Q: The target is an Imm33-like domain-containing protein from bacteria. Its site sets greasy and aromatic side chains beside acidic ones, so a binder has to bury oily surface without stranding charge. The binder is a nanobody, with both chains numbered sequentially as shown. What does the starting design do there?
Target: MTQPVLLGASRSIIDGSAEWPIHGLRHRAEGQTSGWYVWSGELSDADDFFQPWHHEHFLEQWPELAHLLDLPPGSRFLVAPGHEDHWEDPALLDV
Starting nanobody: QVQLVESGGGLVQAGGSLRLSCAASGRTDPSDPMGWFRQAPGKEREFVAVVIQSGGRDDYAHSVKGRFTISRDNAKNTVYLQMNSLKPEDTAVYYCAVFRVKLNHPLTIYWGQGTQVTVSS

The two are predicted to dock like this:
Amino acid sequence: MTQPVLLGASRSIIDGSAEWPIHGLRHRAEGQTSGWYVWSGELSDADDFFQPWHHEHFLEQWPELAHLLDLPPGSRFLVAPGHEDHWEDPALLDV
Amino acid sequence: QVQLVESGGGLVQAGGSLRLSCAASGRTDPSDPMGWFRQAPGKEREFVAVVIQSGGRDDYAHSVKGRFTISRDNAKNTVYLQMNSLKPEDTAVYYCAVFRVKLNHPLTIYWGQGTQVTVSS
Repeated sequence: MTQPVLLGASRSIIDGSAEWPIHGLRHRAEGQTSGWYVWSGELSDADDFFQPWHHEHFLEQWPELAHLLDLPPGSRFLVAPGHEDHWEDPALLDV
Repeated sequence: QVQLVESGGGLVQAGGSLRLSCAASGRTDPSDPMGWFRQAPGKEREFVAVVIQSGGRDDYAHSVKGRFTISRDNAKNTVYLQMNSLKPEDTAVYYCAVFRVKLNHPLTIYWGQGTQVTVSS
């Protein structure tokens, strides 16, 4: 049974200092990676902006976001207090 | 062109310790995270640990936390896995990994050839 165990997350997501809104996008899963990238605030293309992080630890720290990880590859989300939006972006599957 | 060479595997009795090493060469970025996975016979490859360059957190699978310690020597571009209190269920081929984590690209893992760890009861 294969299950994805890693996602990419910004440092603020990992250390718990994230400020709303929280964003996600999902590329195709690959082996042990789910395809998810999760971040807060302004997106950066710095080489160290995202880091690999275990899904189990993400779910422990961000239980309110757990249901979003069930969205299929090609999904995006944006979450803030009292607000949750998600939609499809097929371009994410062509990377 | 990333090359990962693992060493340090072997046969050890339960309760013993081993230290794995993995030297990275070729086209690597010092900021790329490095880590370890393992694959036991008849099982899928599973995450063990990852070490993050400065400012991040190391991460461990629940099954090894407290017994295994990952570390990195940036000068040698080498990652280590100290495995203490080994159990027969730790028996597996251990694979070194380098992660490419960059927006607009799938999170990609580059694998080493693996080193066998066998823990006898």

A: Its CDR3 loop does much of the work. F99, V101, L103 and L107 lie against target residues including L6, L7, Y37, F50 and P52, while K102 and H105 make backbone hydrogen bonds to Y37. From CDR1, P33 covers P52; from CDR2, I52 covers Q51 and P52. Binder D29 sits uncomfortably near target D47, another acid. Everything here, structures and outcomes alike, is computed: a model's interface score supplies the verdicts, and nothing has been measured.

Q: Take the starting design as the parent. The first variant carries I52R, N104G and L107E. I52 packs against Q51 and P52, N104 only grazes H27 and V95, and L107 sits on L7 and T33 with a backbone hydrogen bond to T33. What happens?

A: The modelled interface deteriorates severely, and the parent stays. The model finds no reliable placement for the new side chains. Two of the mutations put charge where oily side chains were, a likely cost, but the three cannot be separated.

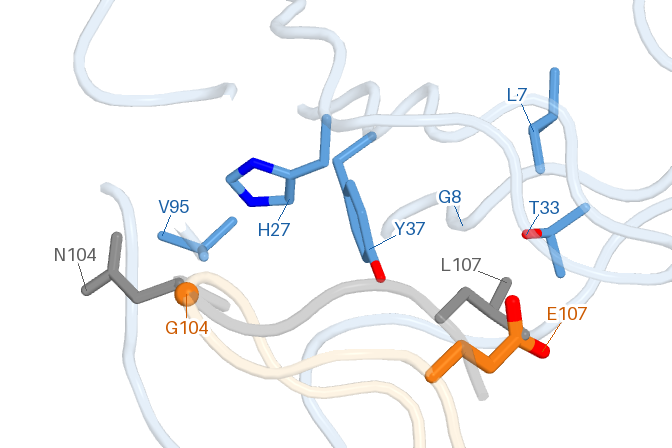
L107E and N104G near target residues L7, H27, T33 and V95, with the old side chains in gray, the new ones in orange and the target's residues in blue. In every panel, a dashed line is a polar contact in that particular model; the text counts only contacts that most of the models share.

Q: Now P33V, K102T and I109L on that same parent. P33 covers P52, K102 makes a backbone hydrogen bond to Y37, and I109 rests on T33.

A: Predicted affinity falls steeply, so the parent is unchanged. Again the binding arrangement is too uncertain to read new contacts. K102T removes a positive charge near the acidic D47, which may hurt, though the blame can't be divided.

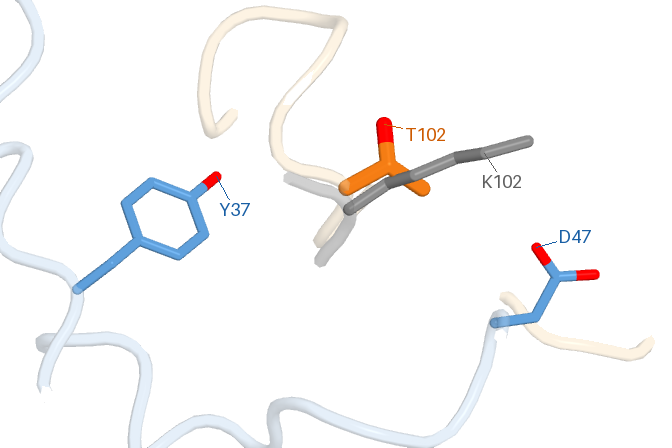
K102T beside target residues Y37 and D47.

Q: The next variant stays in CDR2: V50W, G55Y and D59L. V50 lightly touches P52, and G55 makes a backbone hydrogen bond to R11. D59 packs on W53 and H57, and its side chain hydrogen-bonds to H57 and to the backbone of H54.

A: This trio is predicted to be very damaging, and the parent holds. No trustworthy contacts emerge. Leucine cannot replace the hydrogen bonds of D59, and two small residues become bulky aromatics; either change could contribute.

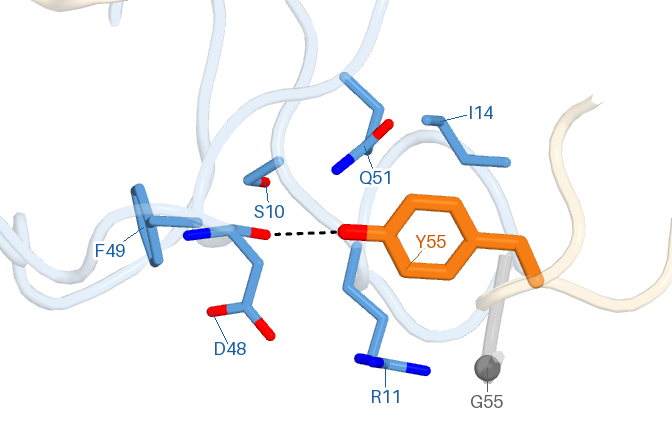
G55Y near target residues R11, I14, D48 and Q51.

Q: What about I52L, F99L and P106Y together? I52 lies on Q51 and P52, F99 on L6 and P52, and P106 on V95.

A: It is a far poorer predicted binder than the parent, which is kept. All three replacements can still pack against oily surface, so lost greasiness is not an obvious cause. Without a dependable pose, the contacts leave the result unexplained.

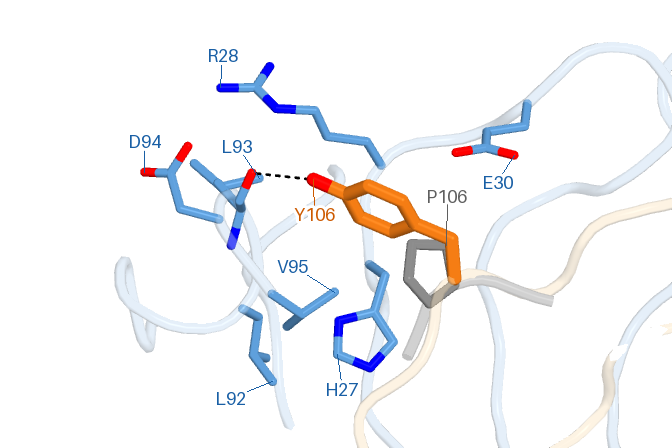
P106Y near target residues H27, E30 and V95.

Q: Try a single mutation, V101P. V101 packs on Y37, F50, Q51 and P52.

A: Computed binding stays about level, so the parent is retained. P101 keeps only F50, but neighbouring L103 picks up L25 and Y37 plus a backbone hydrogen bond to H27. Those gains may offset the losses.

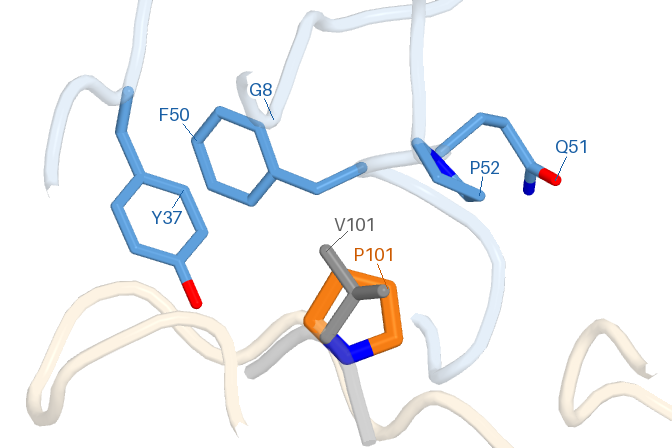
V101P beside target residues Y37, F50, Q51 and P52.

Q: And F99L alone, where F99 touches L6 and P52?

A: The modelled interface deteriorates, plainly though not drastically, and the parent remains. L99 still meets P52 but loses L6, and framework residue F37 loses L6 too. Less contact with L6 is a possible reason, not an established one.

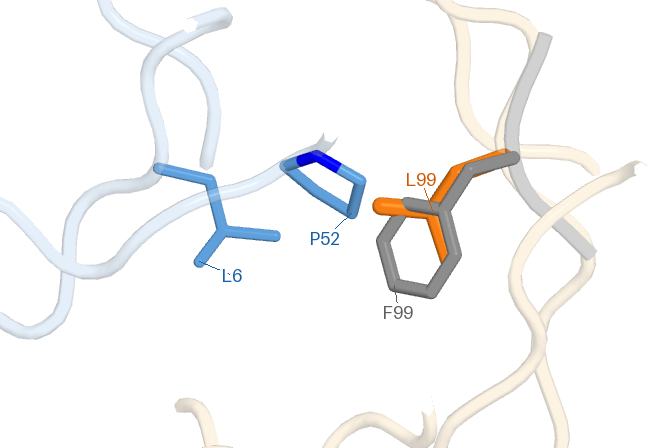
F99L beside target residues L6 and P52.

Q: The same position also gets F99V. Does the shorter side chain behave differently?

A: It is predicted to be tolerated, with no real change, and the parent stays. V99 also keeps P52 and loses L6, so losing that contact cannot by itself explain the leucine result. The contacts don't show why the two differ.

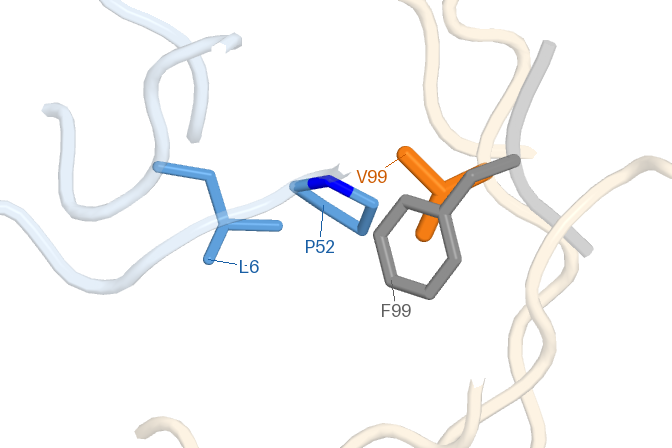
F99V beside target residues L6 and P52.

Q: P33V now comes by itself. P33 packs on P52.

A: Predicted affinity drops sharply, and the parent keeps its proline. Valine is oily too, so hydrophobicity alone doesn't account for this. Proline's rigidity may matter, but with no reliable pose that is only a guess.

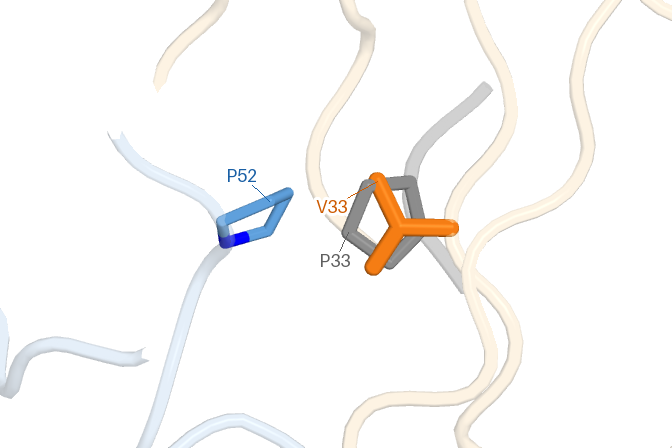
P33V beside target residue P52.

Q: Next is L107K. In the parent, L107 packs on L7 and T33 and makes a backbone hydrogen bond to T33.

A: The mutation is predicted to be highly damaging, and the parent is unchanged. The model cannot place the variant with confidence. A likely reason is that lysine brings a positive charge to a spot where leucine met the oily L7.

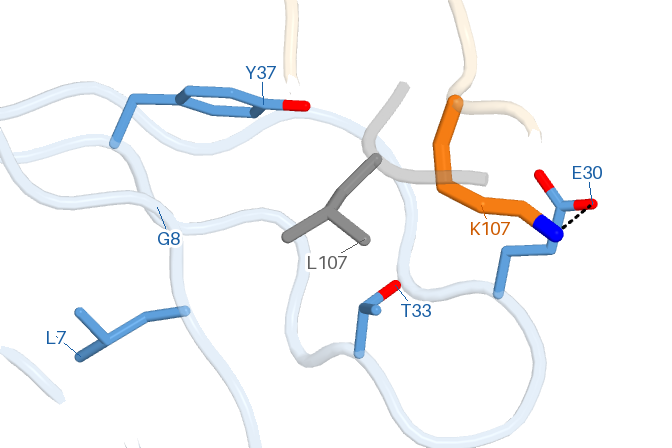
L107K near target residues L7, E30, T33 and Y37.

Q: Consider L103Y. L103 packs on L43 and F50.

A: The modelled interface improves, and L103Y joins the parent. Y103 packs on Y37, L43, D45 and F50, adds a side-chain hydrogen bond to D45, and makes a backbone hydrogen bond to H27. Its larger aromatic side chain probably helps by covering more of the target. Elsewhere, E44 loses T2 and V101 loses Y37.

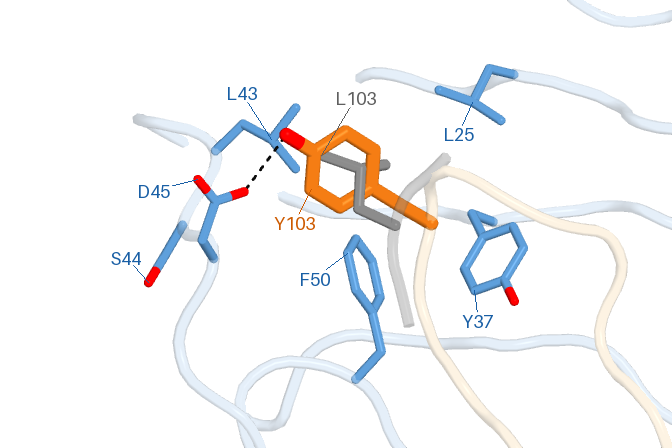
L103Y among target residues Y37, L43, D45 and F50.

Q: On the parent with Y103, P106A is tested. P106 now packs on H27, E30 and V95.

A: Computed binding goes down a long way, so P106 stays. Alanine is smaller and offers less surface to those three residues, which may contribute, though the uncertain pose leaves the size of the loss unexplained.

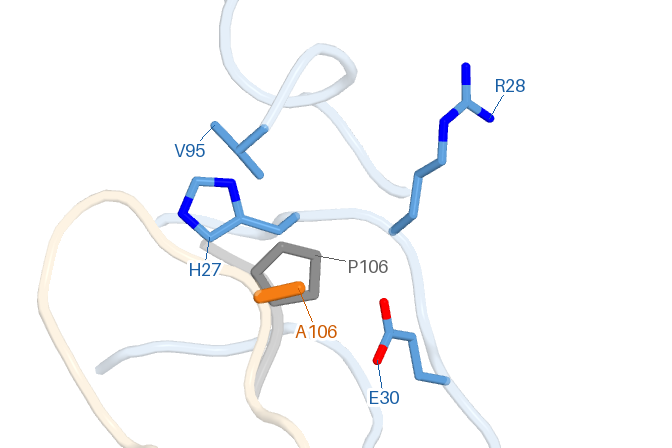
P106A near target residues H27, E30 and V95.

Q: Then K102R. K102 has its backbone hydrogen bond to Y37 and a salt bridge with D47.

A: It is a better predicted binder, and K102R is carried forward beside L103Y. R102 keeps both contacts, packs on D47 and adds a side-chain hydrogen bond to D47's backbone. Arginine's broader charged group can make several polar contacts at once, a plausible source of the gain.

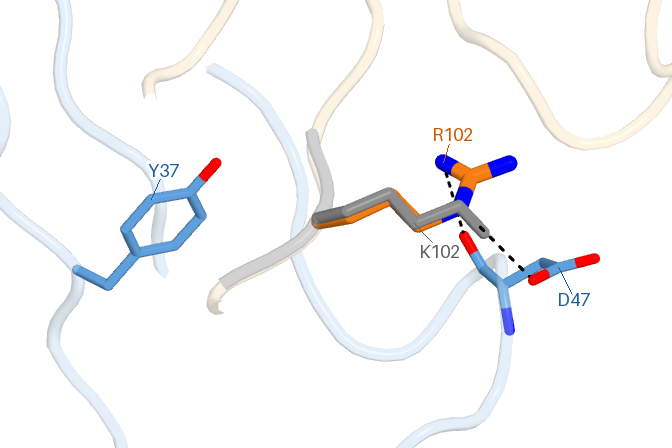
K102R beside target residues Y37 and D47.

Q: I52R returns, this time alone. I52 packs on Q51 in this parent.

A: Predicted affinity falls, and the parent keeps I52. R52 still packs on Q51 and gains a side-chain hydrogen bond to the backbone of P52. That bond apparently doesn't repay the cost of putting a charge where an oily side chain sat.

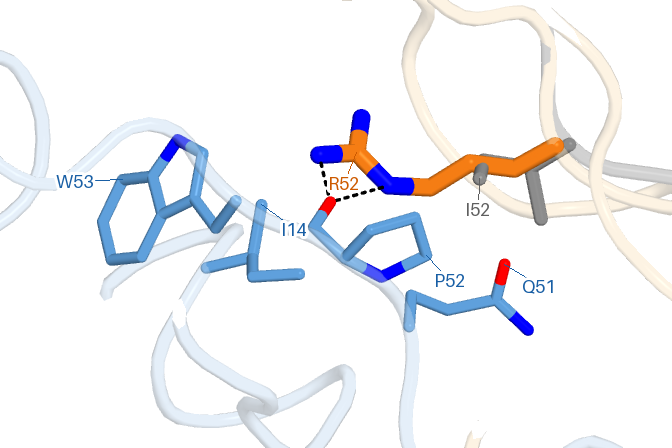
I52R near target residues I14, Q51, P52 and W53.

Q: Y103F removes just the hydroxyl. Y103 packs on Y37, L43, D45 and F50, with a side-chain hydrogen bond to D45 and a backbone one to H27.

A: The swap is predicted to be neutral, and the parent keeps Y103. F103 loses the bond to D45 but retains every other contact. The aromatic ring therefore seems to matter more than the hydroxyl.

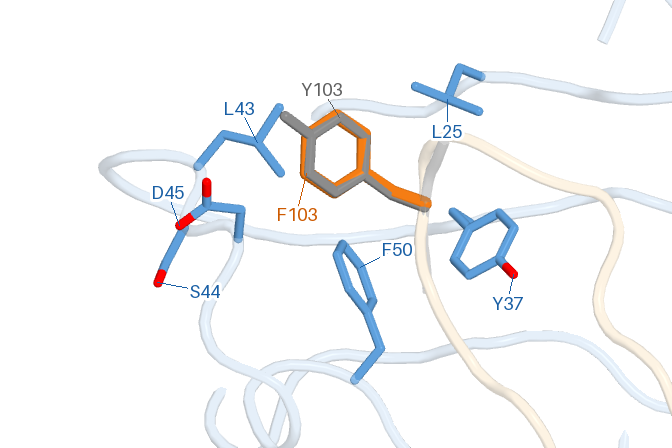
Y103F among target residues Y37, L43, D45 and F50.

Q: The next variant combines D59E, F99Y and L107F. D59 packs on W53 and H57 and hydrogen-bonds to H57 and the backbone of H54. F99 packs on L6 and P52. L107 packs on L7, T33 and P52, with a backbone hydrogen bond to Y37.

A: Together they are predicted to be advantageous, and all three enter the parent. F107 adds packing on L6 and Y37 and a backbone hydrogen bond to T33. Y99 keeps only P52, and E59 merely skims W53 and H54. S54 gains hydrogen bonds to R11 and Q51, while G55 loses its bond to R11. F107's larger aromatic surface may help, but the trio doesn't isolate it.

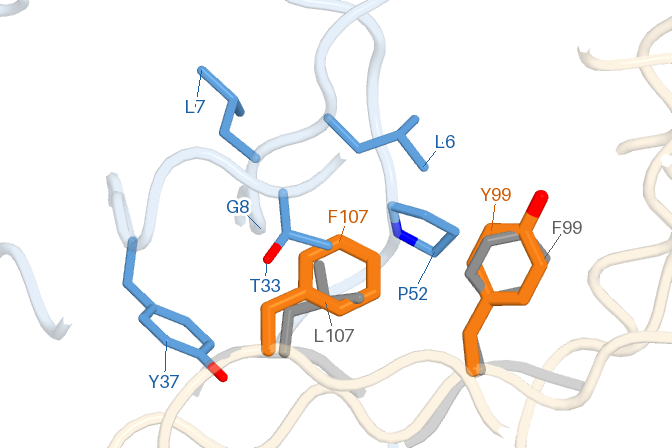
L107F and F99Y among target residues L6, L7, T33, Y37 and P52.

Q: E59D reverses one of those three. E59 has only slight contact with W53 and H54.

A: Computed binding holds steady, and the parent keeps E59. D59 grazes H54 and H57 instead. With so little contact either way, E59 is unlikely to account for much of the previous gain; Y99 and F107 remain unseparated.

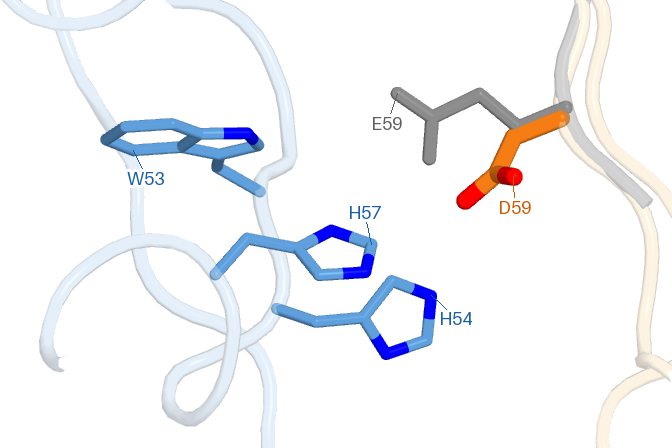
E59D beside target residues W53, H54 and H57.

Q: Now I52R, V101P and F107M. I52 packs on Q51 and P52, V101 on F50, and F107 on L6, L7, T33, Y37 and P52, with backbone hydrogen bonds to T33 and Y37.

A: The modelled interface worsens greatly, and the parent stands. M107 loses L6, Y37 packing and the bond to T33; S54 loses its hydrogen bonds to R11, D48 and Q51. R52 reaches I14, Q51 and P52's backbone, P101 touches F50 and Q51, and E59 gains contacts with H54 and H57. I52R was harmful alone and V101P neutral, both in earlier parents, so R52 is a likely contributor; M107's share is unknown.

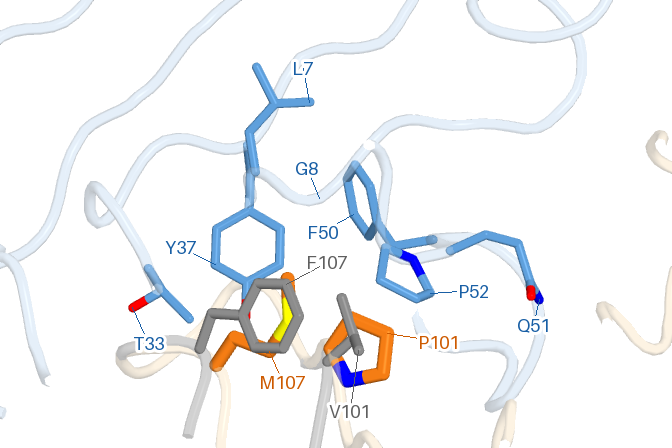
F107M and V101P among target residues L7, T33, Y37, F50 and P52.

Q: What of D29N, N104V and I109F? D29 sits near the like-charged D47, N104 brushes H27 and V95, and I109 packs on T33.

A: This is a much poorer predicted binder, so the parent is unchanged. D29N removes a like-charge pairing, which should help on charge alone, yet the set fails. No confident contacts show which mutation is costly.

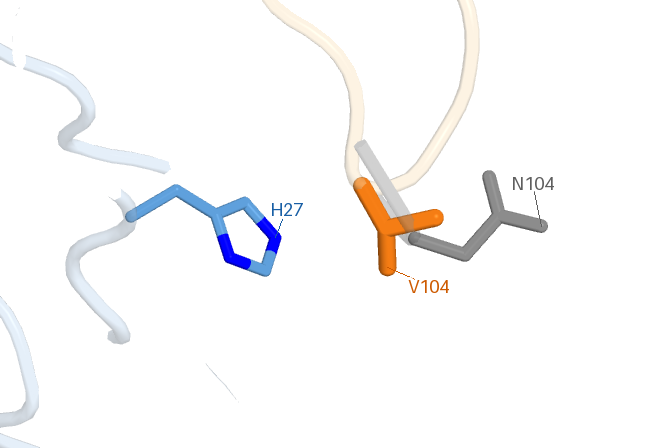
N104V beside target residue H27.

Q: And I52N, Y103F and F107Q? I52 covers Q51 and P52; Y103 and F107 hold the aromatic and backbone contacts already described.

A: Predicted affinity falls heavily, and the parent is kept. N52 loses P52. Q107 keeps T33 and Y37 and gains a side-chain hydrogen bond to W36's backbone, but loses L6, L7 and P52. F103 shifts to L25, W39, L43 and F50. Two oily side chains become polar, the likeliest problem, since Y103F was neutral alone in an earlier parent.

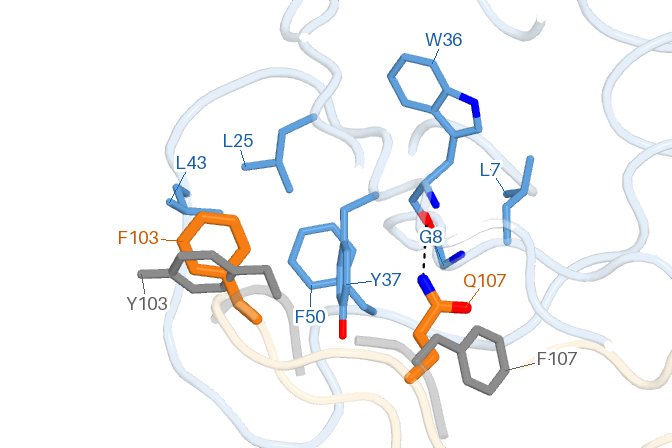
F107Q and Y103F among target residues L7, L25, W36, Y37, L43 and F50.

Q: Which design stands as the overall best?

A: It is the parent carrying D59E, F99Y, K102R, L103Y and L107F, predicted to be a far better binder than the starting design.
Best design: QVQLVESGGGLVQAGGSLRLSCAASGRTDPSDPMGWFRQAPGKEREFVAVVIQSGGRDEYAHSVKGRFTISRDNAKNTVYLQMNSLKPEDTAVYYCAVYRVRYNHPFTIYWGQGTQVTVSS

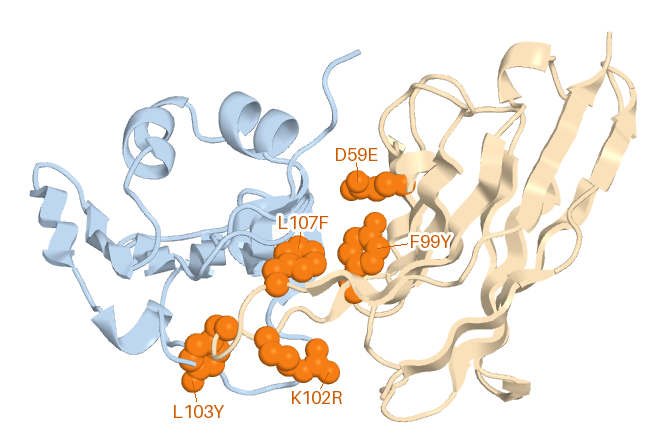
The whole final complex, with the target in pale blue, the binder in pale orange and the side chains that differ from the start as orange spheres.

Q: So what does this target want from a binder?

A: The predictions favor an aromatic side chain at 103, against Y37, L43 and F50; tyrosine and phenylalanine do about equally well. At 102 they favor arginine over lysine, facing the acidic D47. Position 107 wants an oily side chain against L7 and its neighbours: lysine fails alone, and glutamate and glutamine appear only in failing sets. Phenylalanine there arrives in a successful set, so its own share is unproven.

Keep I52, since arginine is harmful alone and no set replacing it succeeds. Keep P33 and P106 too: P33V and P106A are each severely damaging in the model. Positions 59 and 101 look more forgiving, as E59D and V101P are neutral alone. At 99, valine is tolerated and leucine is not, while tyrosine is known only from the successful set. Above all, avoid placing charged or polar side chains where the binder meets the oily surface, even if they gain a hydrogen bond.